# Designing a minibinder against a bacterial hemerythrin domain-containing protein

The target was a hemerythrin domain-containing protein from bacteria.

Target sequence: MNIFEALRNDHDKQRSLVDALIETHGDSPNRQSLMDNLKNELEEHAKFEERYFYNPLMFDDLTHEKARHSIAEHHELDELIEQLEETDMSSPAWLVTAKKLHHLVHHHLAEEEHEVFQLAGKALTESQKESLAEKYNDAMS

Starting minibinder sequence: HRERRRRLYRLKEYYYDRFVKIHRKLQEIRDRSRSEEIRREVNEIMERIRNVIAYYSPFEDIDQEYYNNKLREFRRLLREYERR

Predicted starting complex, target first:
């Protein structure tokens, strides 16, 4: 397994959770459970993606600008999550913010998978891709 | 909360800019050098810089004293190899 496959597996989880989140109604237990799971998944993924994927890419001329941009988007995701936690789950404003999060998650993951992975594939050796996947998966376990 | 997160990201940007700049200058020295010993020594310093950055976390406090000390050390080393 290489690092791109490991990251895509977690991206699939994130897309599923955020898609389900915006289909919920009110402050139901289901909405709270999905929000808790999504927050944990996004925070752990971002932490170890930065550590084992983006930080190494910071030192390559081909990838460093995209890596910096992606890390900035992780910060934007965190801000939206905090805004959701500060908003009454039963209010219409909560769903408006959740839809912003949904849009940003899909934009961010698509950009990574379509633009960043291609550049990283040129910057990393096959041995590096395998080693980074092992480190990332061990951290996520 | 939000203010602390923004401060942490700005600090990370500050250190990224400076470590990447030192690393790039060392790479130029390595590439122009005809000495295998100098190339090996500079490669080792470059690896140390990459390791310092590899363990950043966006959700943990940044130890500014540690990173400022590392910047000072790597800038000193850069100046040393610029004169060789």
């Amino acid at each position: 397994m290489n690092i791109f496959e490991a990251l895509r597996n977690d991206h699939d989880k994130q897309r599923s959770l955020v898609d389900a989140l915006i289909e919920t109604h009110g402050d139901s237990p289901n909405r709270q459970s999905l929000m808790d799971n999504l927050k944990n998944e996004l925070e752990e993924h971002a932490k170890f993606e930065e550590r084992y994927f983006y930080n190494p890419l910071m030192f390559d001329d081909l990838t460093h600008e995209k890596a910096r941009h992606s890390i900035a988007e992780h910060h934007e995701l965190d801000e939206l999550i905090e805004q959701l936690e500060e908003t009454d789950m039963s209010s219409p404003a909560w769903l408006v913010t959740a839809k912003k999060l949904h849009h940003l998650v899909h934009h961010h993951l698509a950009e990574e998978e379509h633009e960043v992975f291609q550049l990283a594939g040129k910057a990393l050796t096959e041995s590096q891709k395998e080693s980074l996947a092992e480190k990332y998966n061990d951290a996520m376990s | 909360h939000r203010e602390r997160r923004r401060r942490l990201y700005r600090l990370k940007e500050y250190y990224y800019d400076r470590f990447v700049k030192i690393h790039r200058k060392l790479q130029e020295i390595r590439d122009r050098s005809r000495s295998e010993e100098i190339r090996r020594e500079v490669n080792e310093i470059m690896e140390r810089i990459r390791n310092v950055i590899a363990y950043y976390s966006p959700f943990e406090d940044i130890d500014q004293e540690y990173y400022n000390n590392k910047l000072r050390e790597f800038r000193r080393l850069l100046r040393e190899y610029e004169r060789r």

All structures and outcomes here were predicted by computation, and none was confirmed by experiment.

## The binder's second helix and the loop beyond it

The first candidate changed binder Ala54 to Asn, and predicted binding stayed about the same. Near the end of the second helix, the alanine had made a backbone hydrogen bond with target Asn55. The asparagine only grazed target Arg51, Asn55 and Pro56. The starting design remained the template, meaning the best design so far and the basis for the next candidate.

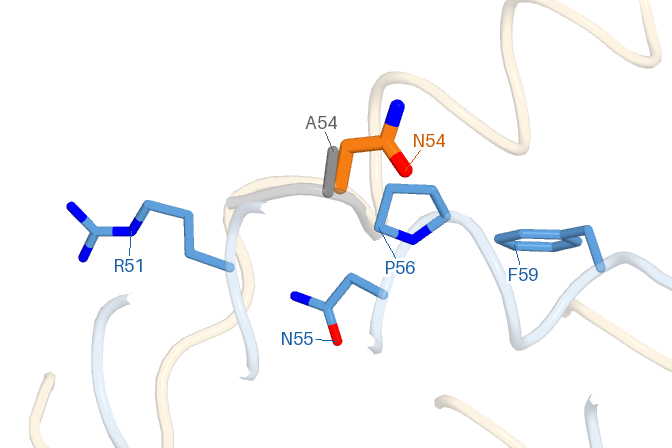
Binder Ala54 to Asn, with the old side chain in gray, the new one in orange, and target Arg51, Asn55, Pro56 and Phe59 in blue. These views use one predicted model apiece and draw its polar contacts as dashes; the text follows the consensus of the predictions, so the two can differ.

Tyr56 to Leu, in the adjoining loop, made predicted binding stronger. The tyrosine had just brushed target Arg51 and Asn55, whereas the leucine formed a backbone hydrogen bond with Asn55. Binder Lys12 also gained a hydrogen bond to that residue, although binder Arg5 lost its salt bridge to target Glu82. Since a leucine side chain cannot hydrogen bond, it may have helped by letting the loop settle against the target. Leu56 was carried forward.

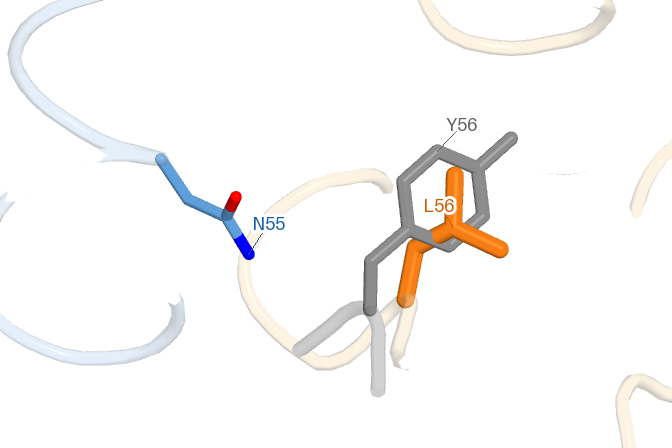
Binder Tyr56 to Leu, shown with target Asn55.

Further along the loop, Glu60 to Tyr had a negative predicted effect. The glutamate had formed salt bridges with target Lys47 and Arg51, while the tyrosine offered only a hydrogen bond to Lys47. A neutral ring was probably a poor substitute for a carboxylate beside these positive charges, and the template kept Glu60.

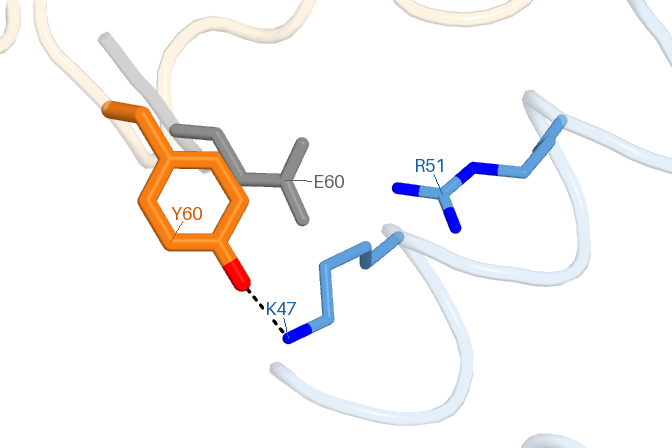
Binder Glu60 to Tyr, shown with target Lys47 and Arg51.

## Around target Phe59 and along the binder's first helix

Changing Arg50 to Lys in the second helix left the modelled interaction much as it was. Either side chain rested against target Phe59. Both carry their charge at the end of a hydrocarbon stem, which may have been all the ring needed. The edit was not kept.

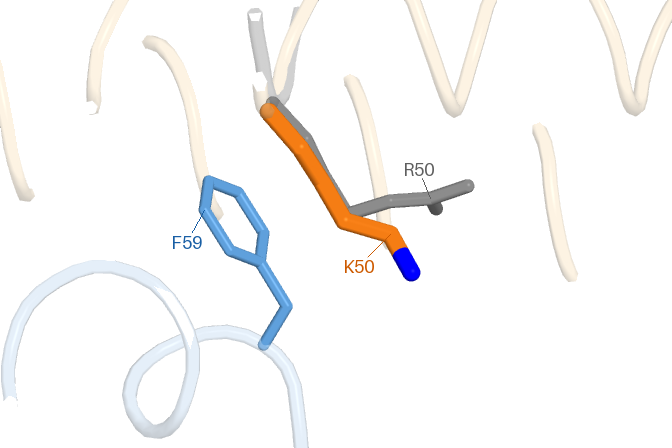
Binder Arg50 to Lys, shown with target Phe59.

His23 to Tyr, in the first helix, made no appreciable difference to predicted binding. Tyrosine lay against target Phe59 as histidine had, suggesting that either aromatic ring could serve. His23 stayed in the template.

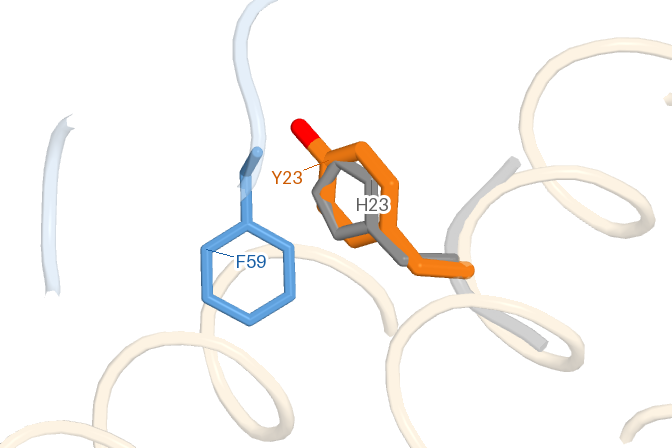
Binder His23 to Tyr, shown with target Phe59.

The next candidate combined Tyr9 to Glu, Asp17 to Thr and Val20 to Ile in the first helix, and predicted binding was far weaker. In the template, Tyr9 had leaned on target His75, Asp17 had paired with target Arg68, and Val20 had touched target Phe59. The edited binder could not be placed reliably, so its contacts were unknown. Losing a ring, removing a charge partner or crowding a close fit could each have contributed. All three edits were dropped.

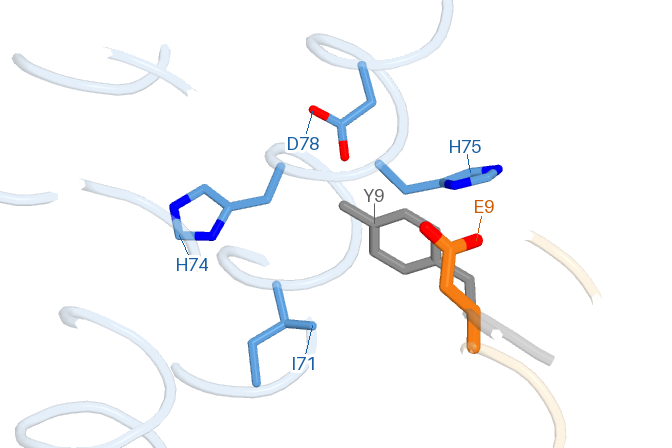
Binder Tyr9 to Glu, shown with target Ile71, His74, His75 and Asp78.

With Ile53 to Ala in the second helix, the modelled interaction became much stronger. Alanine still touched target Phe59, as isoleucine had. Binder Tyr16 and Phe19 now met that ring too, and binder Val20 reached target His64, although some contacts with target Asn55 and Ile71 disappeared. The branched isoleucine may have held the surfaces apart, with a methyl group letting its neighbors close around the ring. This candidate became the template.

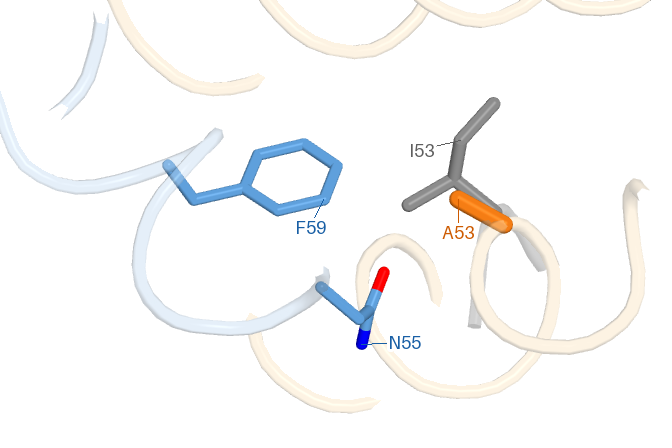
Binder Ile53 to Ala, shown with target Asn55 and Phe59.

## Across both binder helices and the loop

Arg5 to Tyr, Ile49 to Phe and Glu60 to Asp together had a large negative predicted effect. In the first helix, Tyr5 lay against target His75 and Asp78 but lacked the arginine's salt bridge to Asp78. In the second, Phe49 lost the isoleucine's contact with target Phe59 and found no stable replacement. Asp60 preserved the loop's salt bridges to target Lys47 and Arg51. The contacts cast more suspicion on the first two edits, but none was isolated, and none was kept.

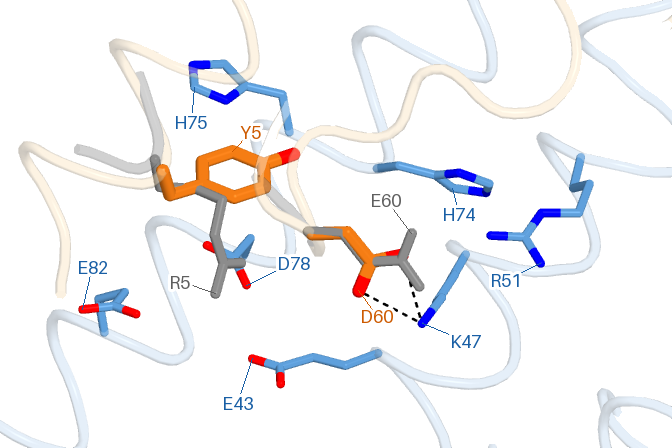
Binder Arg5 to Tyr and Glu60 to Asp, shown with target residues including Lys47, Arg51, His75 and Asp78.

A candidate carrying Tyr9 to Asn, Val20 to Gln and Ala54 to Trp was strongly disfavored by the calculation. Asn9 added a hydrogen bond to target His75, and Gln20 added one to the backbone of target Met58 while losing the valine's contact with His64. Trp54 reached well beyond the alanine, spreading over target Arg51, Tyr52, Pro56 and Leu132. These contacts did not explain the result, though burying polar groups or fitting a bulky ring can carry a cost. The template was unchanged.

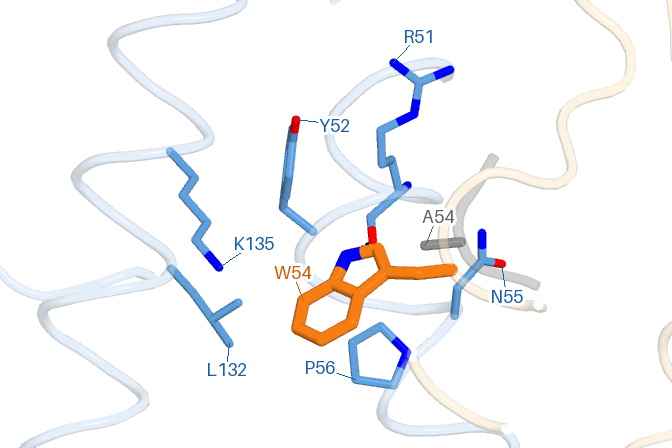
Binder Ala54 to Trp, shown with target Arg51, Tyr52, Asn55, Pro56, Leu132 and Lys135.

Combining His23 to Tyr, Tyr55 to Pro and the binder's own Phe59 to Tyr weakened predicted binding. Tyr23 stayed against target Phe59. In the loop, Tyr59 gave up contact with target Glu43 and gained a hydrogen bond to target Asp78. Pro55 scarcely reached target Arg51, where the tyrosine had rested. His23 to Tyr had been neutral alone, and proline can distort a helix, making Pro55 a plausible but unproven cause. The set was discarded.

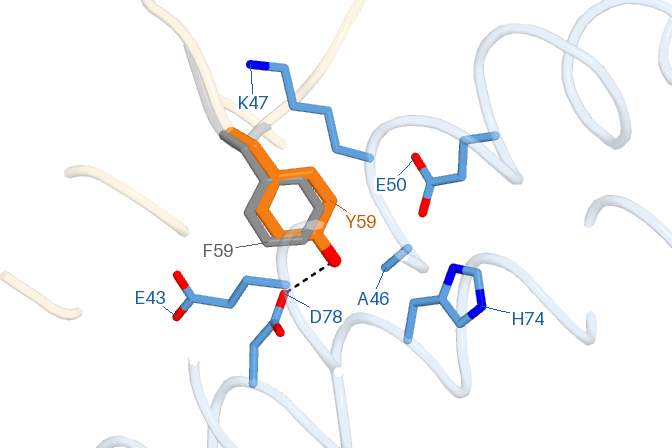
Binder Phe59 to Tyr, shown with target residues including Glu43, Ala46, Lys47 and Asp78.

## The target surface from Asn55 to His64

Tyr16 to Asn, in the first helix, left predicted binding essentially unchanged. The tyrosine had hydrogen bonded to target Asn55 and touched Met58 and Phe59, while the asparagine retained only the Met58 contact. The large ring therefore seemed dispensable, but the edit was not adopted.

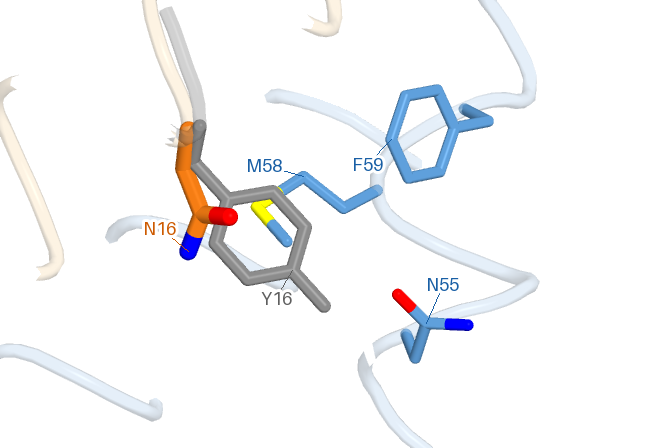
Binder Tyr16 to Asn, shown with target Asn55, Met58 and Phe59.

Ile49 to His made the modelled interaction weaker. Histidine still touched target Phe59, but binder Val20 lost contact with target His64, and binder Arg50 lost a backbone hydrogen bond with target Asn55. A flat, more polar ring may have fitted this hydrophobic cluster less well than an aliphatic side chain. The template kept Ile49.

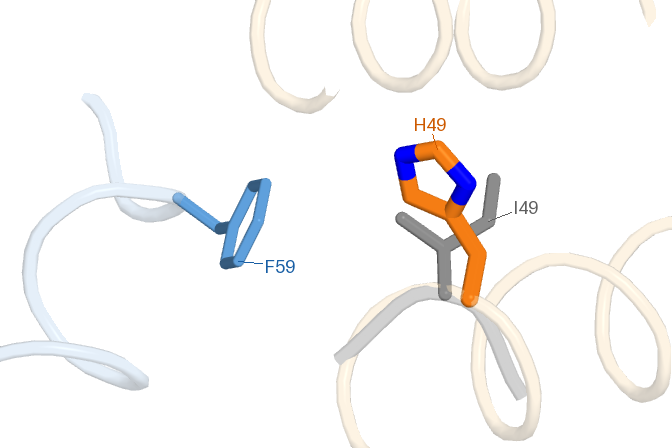
Binder Ile49 to His, shown with target Phe59.

For Arg24 to Asn in the first helix, the predicted effect was negative. The arginine had formed a salt bridge with Asp61 in a target loop, whereas the shorter, neutral asparagine made no lasting contact. Charge and reach probably both mattered, and Arg24 was retained.

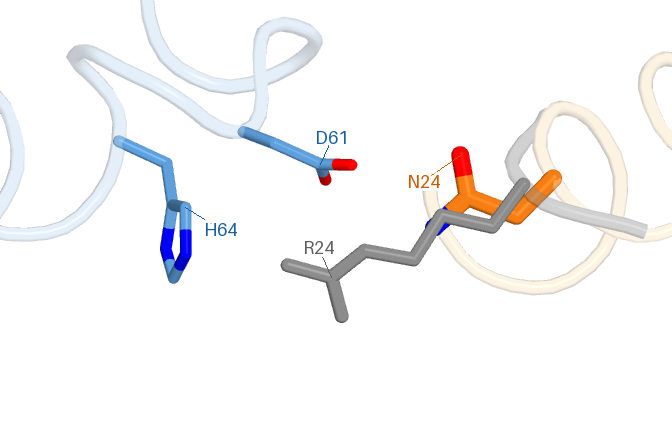
Binder Arg24 to Asn, shown with target Asp61 and His64.

## Charged target surfaces facing the first helix and the loop

Arg2 to Glu, at the start of the first helix, was neither favored nor disfavored by the calculation. The arginine had touched target Glu82 and Gln83 and formed a salt bridge with Glu86. The glutamate instead put a negative charge near Glu86. The contacts did not explain this tolerance, although water can screen charges at an interface's edge. The edit was not kept.

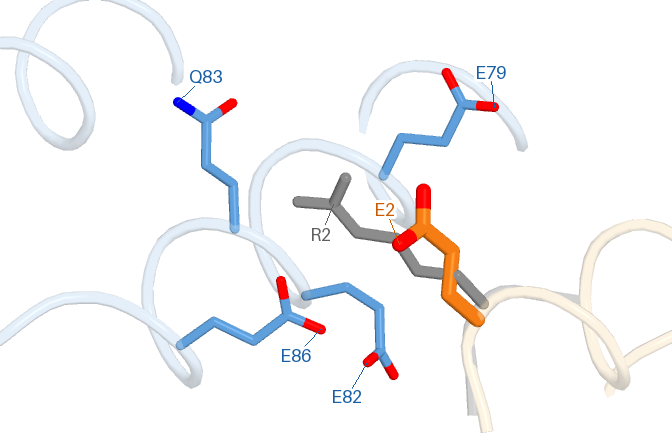
Binder Arg2 to Glu, shown with target Glu79, Glu82, Gln83 and Glu86.

Arg2 to Met, Glu13 to Met and Tyr16 to Leu, all in the first helix, together strengthened predicted binding. Met2 lay against target Glu79 and Glu82, giving up the salt bridge to Glu86. Met13 rested along target Arg68 in place of a charge pair. Leu16 kept the contacts with target Met58 and Phe59 without the tyrosine's hydrogen bond to Asn55. Elsewhere, binder Arg5 gained a salt bridge to target Glu43, and binder Tyr9 reached target Ala72. The nonpolar side chains may have seated the helix better, but no single edit could be credited. All three entered the template.

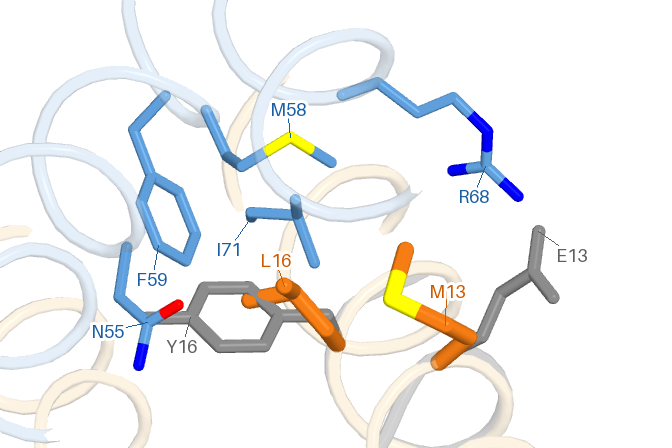
Binder Tyr16 to Leu and Glu13 to Met, shown with target Asn55, Met58, Phe59, Arg68 and Ile71.

After Lys12 to Thr in the same helix, predicted binding was about the same. The lysine had made a salt bridge with target Glu50, hydrogen bonded to Asn55 and touched Ile71, while the threonine had no consistent partner. New contacts elsewhere, including binder Val20 with target His64, may have compensated. Lys12 stayed.

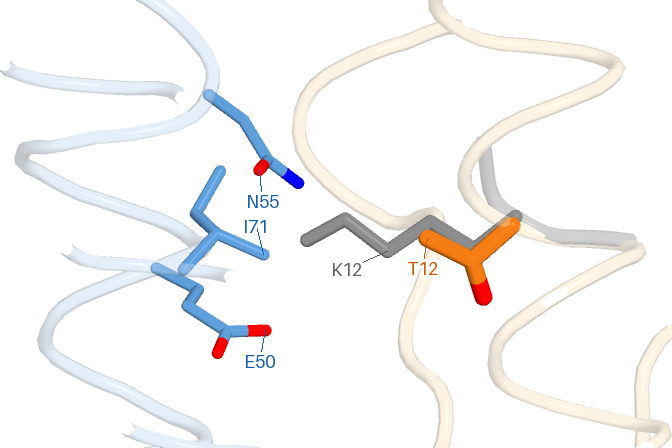
Binder Lys12 to Thr, shown with target Glu50, Asn55 and Ile71.

Changing binder Phe59 to Asp in the loop had little predicted effect. The ring had rested on target Glu43, Ala46 and Lys47, whereas the aspartate sat near the like charge of target Asp78. These changes did not account for the neutral outcome, and the template was left as it was.

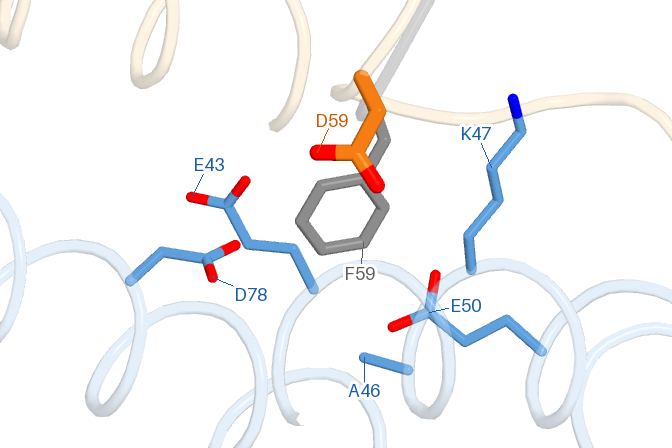
Binder Phe59 to Asp, shown with target Glu43, Ala46, Lys47, Glu50 and Asp78.

## The whole interface

The best design carried Arg2 to Met, Glu13 to Met, Tyr16 to Leu, Ile53 to Ala and Tyr56 to Leu. Its predicted binding was far stronger than that of the starting design, and its interface was modelled with confidence.

Final minibinder sequence: HMERRRRLYRLKMYYLDRFVKIHRKLQEIRDRSRSEEIRREVNEIMERIRNVAAYLSPFEDIDQEYYNNKLREFRRLLREYERR

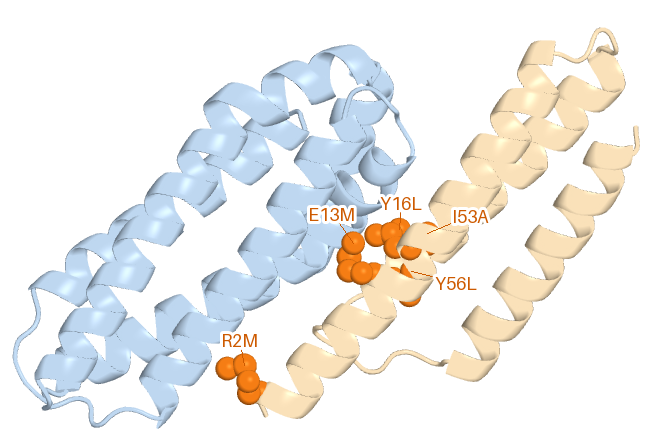
The final complex, with the target in pale blue, the binder in pale orange and the side chains that differ from the start as orange spheres.

The predictions favored a close-fitting, largely hydrophobic cluster around target Met58 and Phe59. The clearest preferences were for a small alanine at binder position 53 and an aliphatic isoleucine at 49, with Leu16, Phe19 and Val20 alongside. Leucine was preferred to tyrosine at binder position 56, near target Asn55. Nonpolar side chains at binder positions 2, 13 and 16 were favored as a group.

Among charge pairs, the calculation favored a long, positive side chain at binder position 24 facing target Asp61, and an acidic one at 60 facing target Lys47 and Arg51. Binder positions 2, 12, 16, 23, 50, 54 and 59 tolerated the single edits tried, so a visible contact did not always matter to predicted binding.

The predictions argued against isoleucine's bulk at binder position 53, histidine at 49, and removing the charges at 24 or 60. Replacing binder Arg5, Tyr9, Asp17 or Val20, or introducing Phe49, Trp54 or Pro55, was disfavored only in combinations, so those cautions were less certain.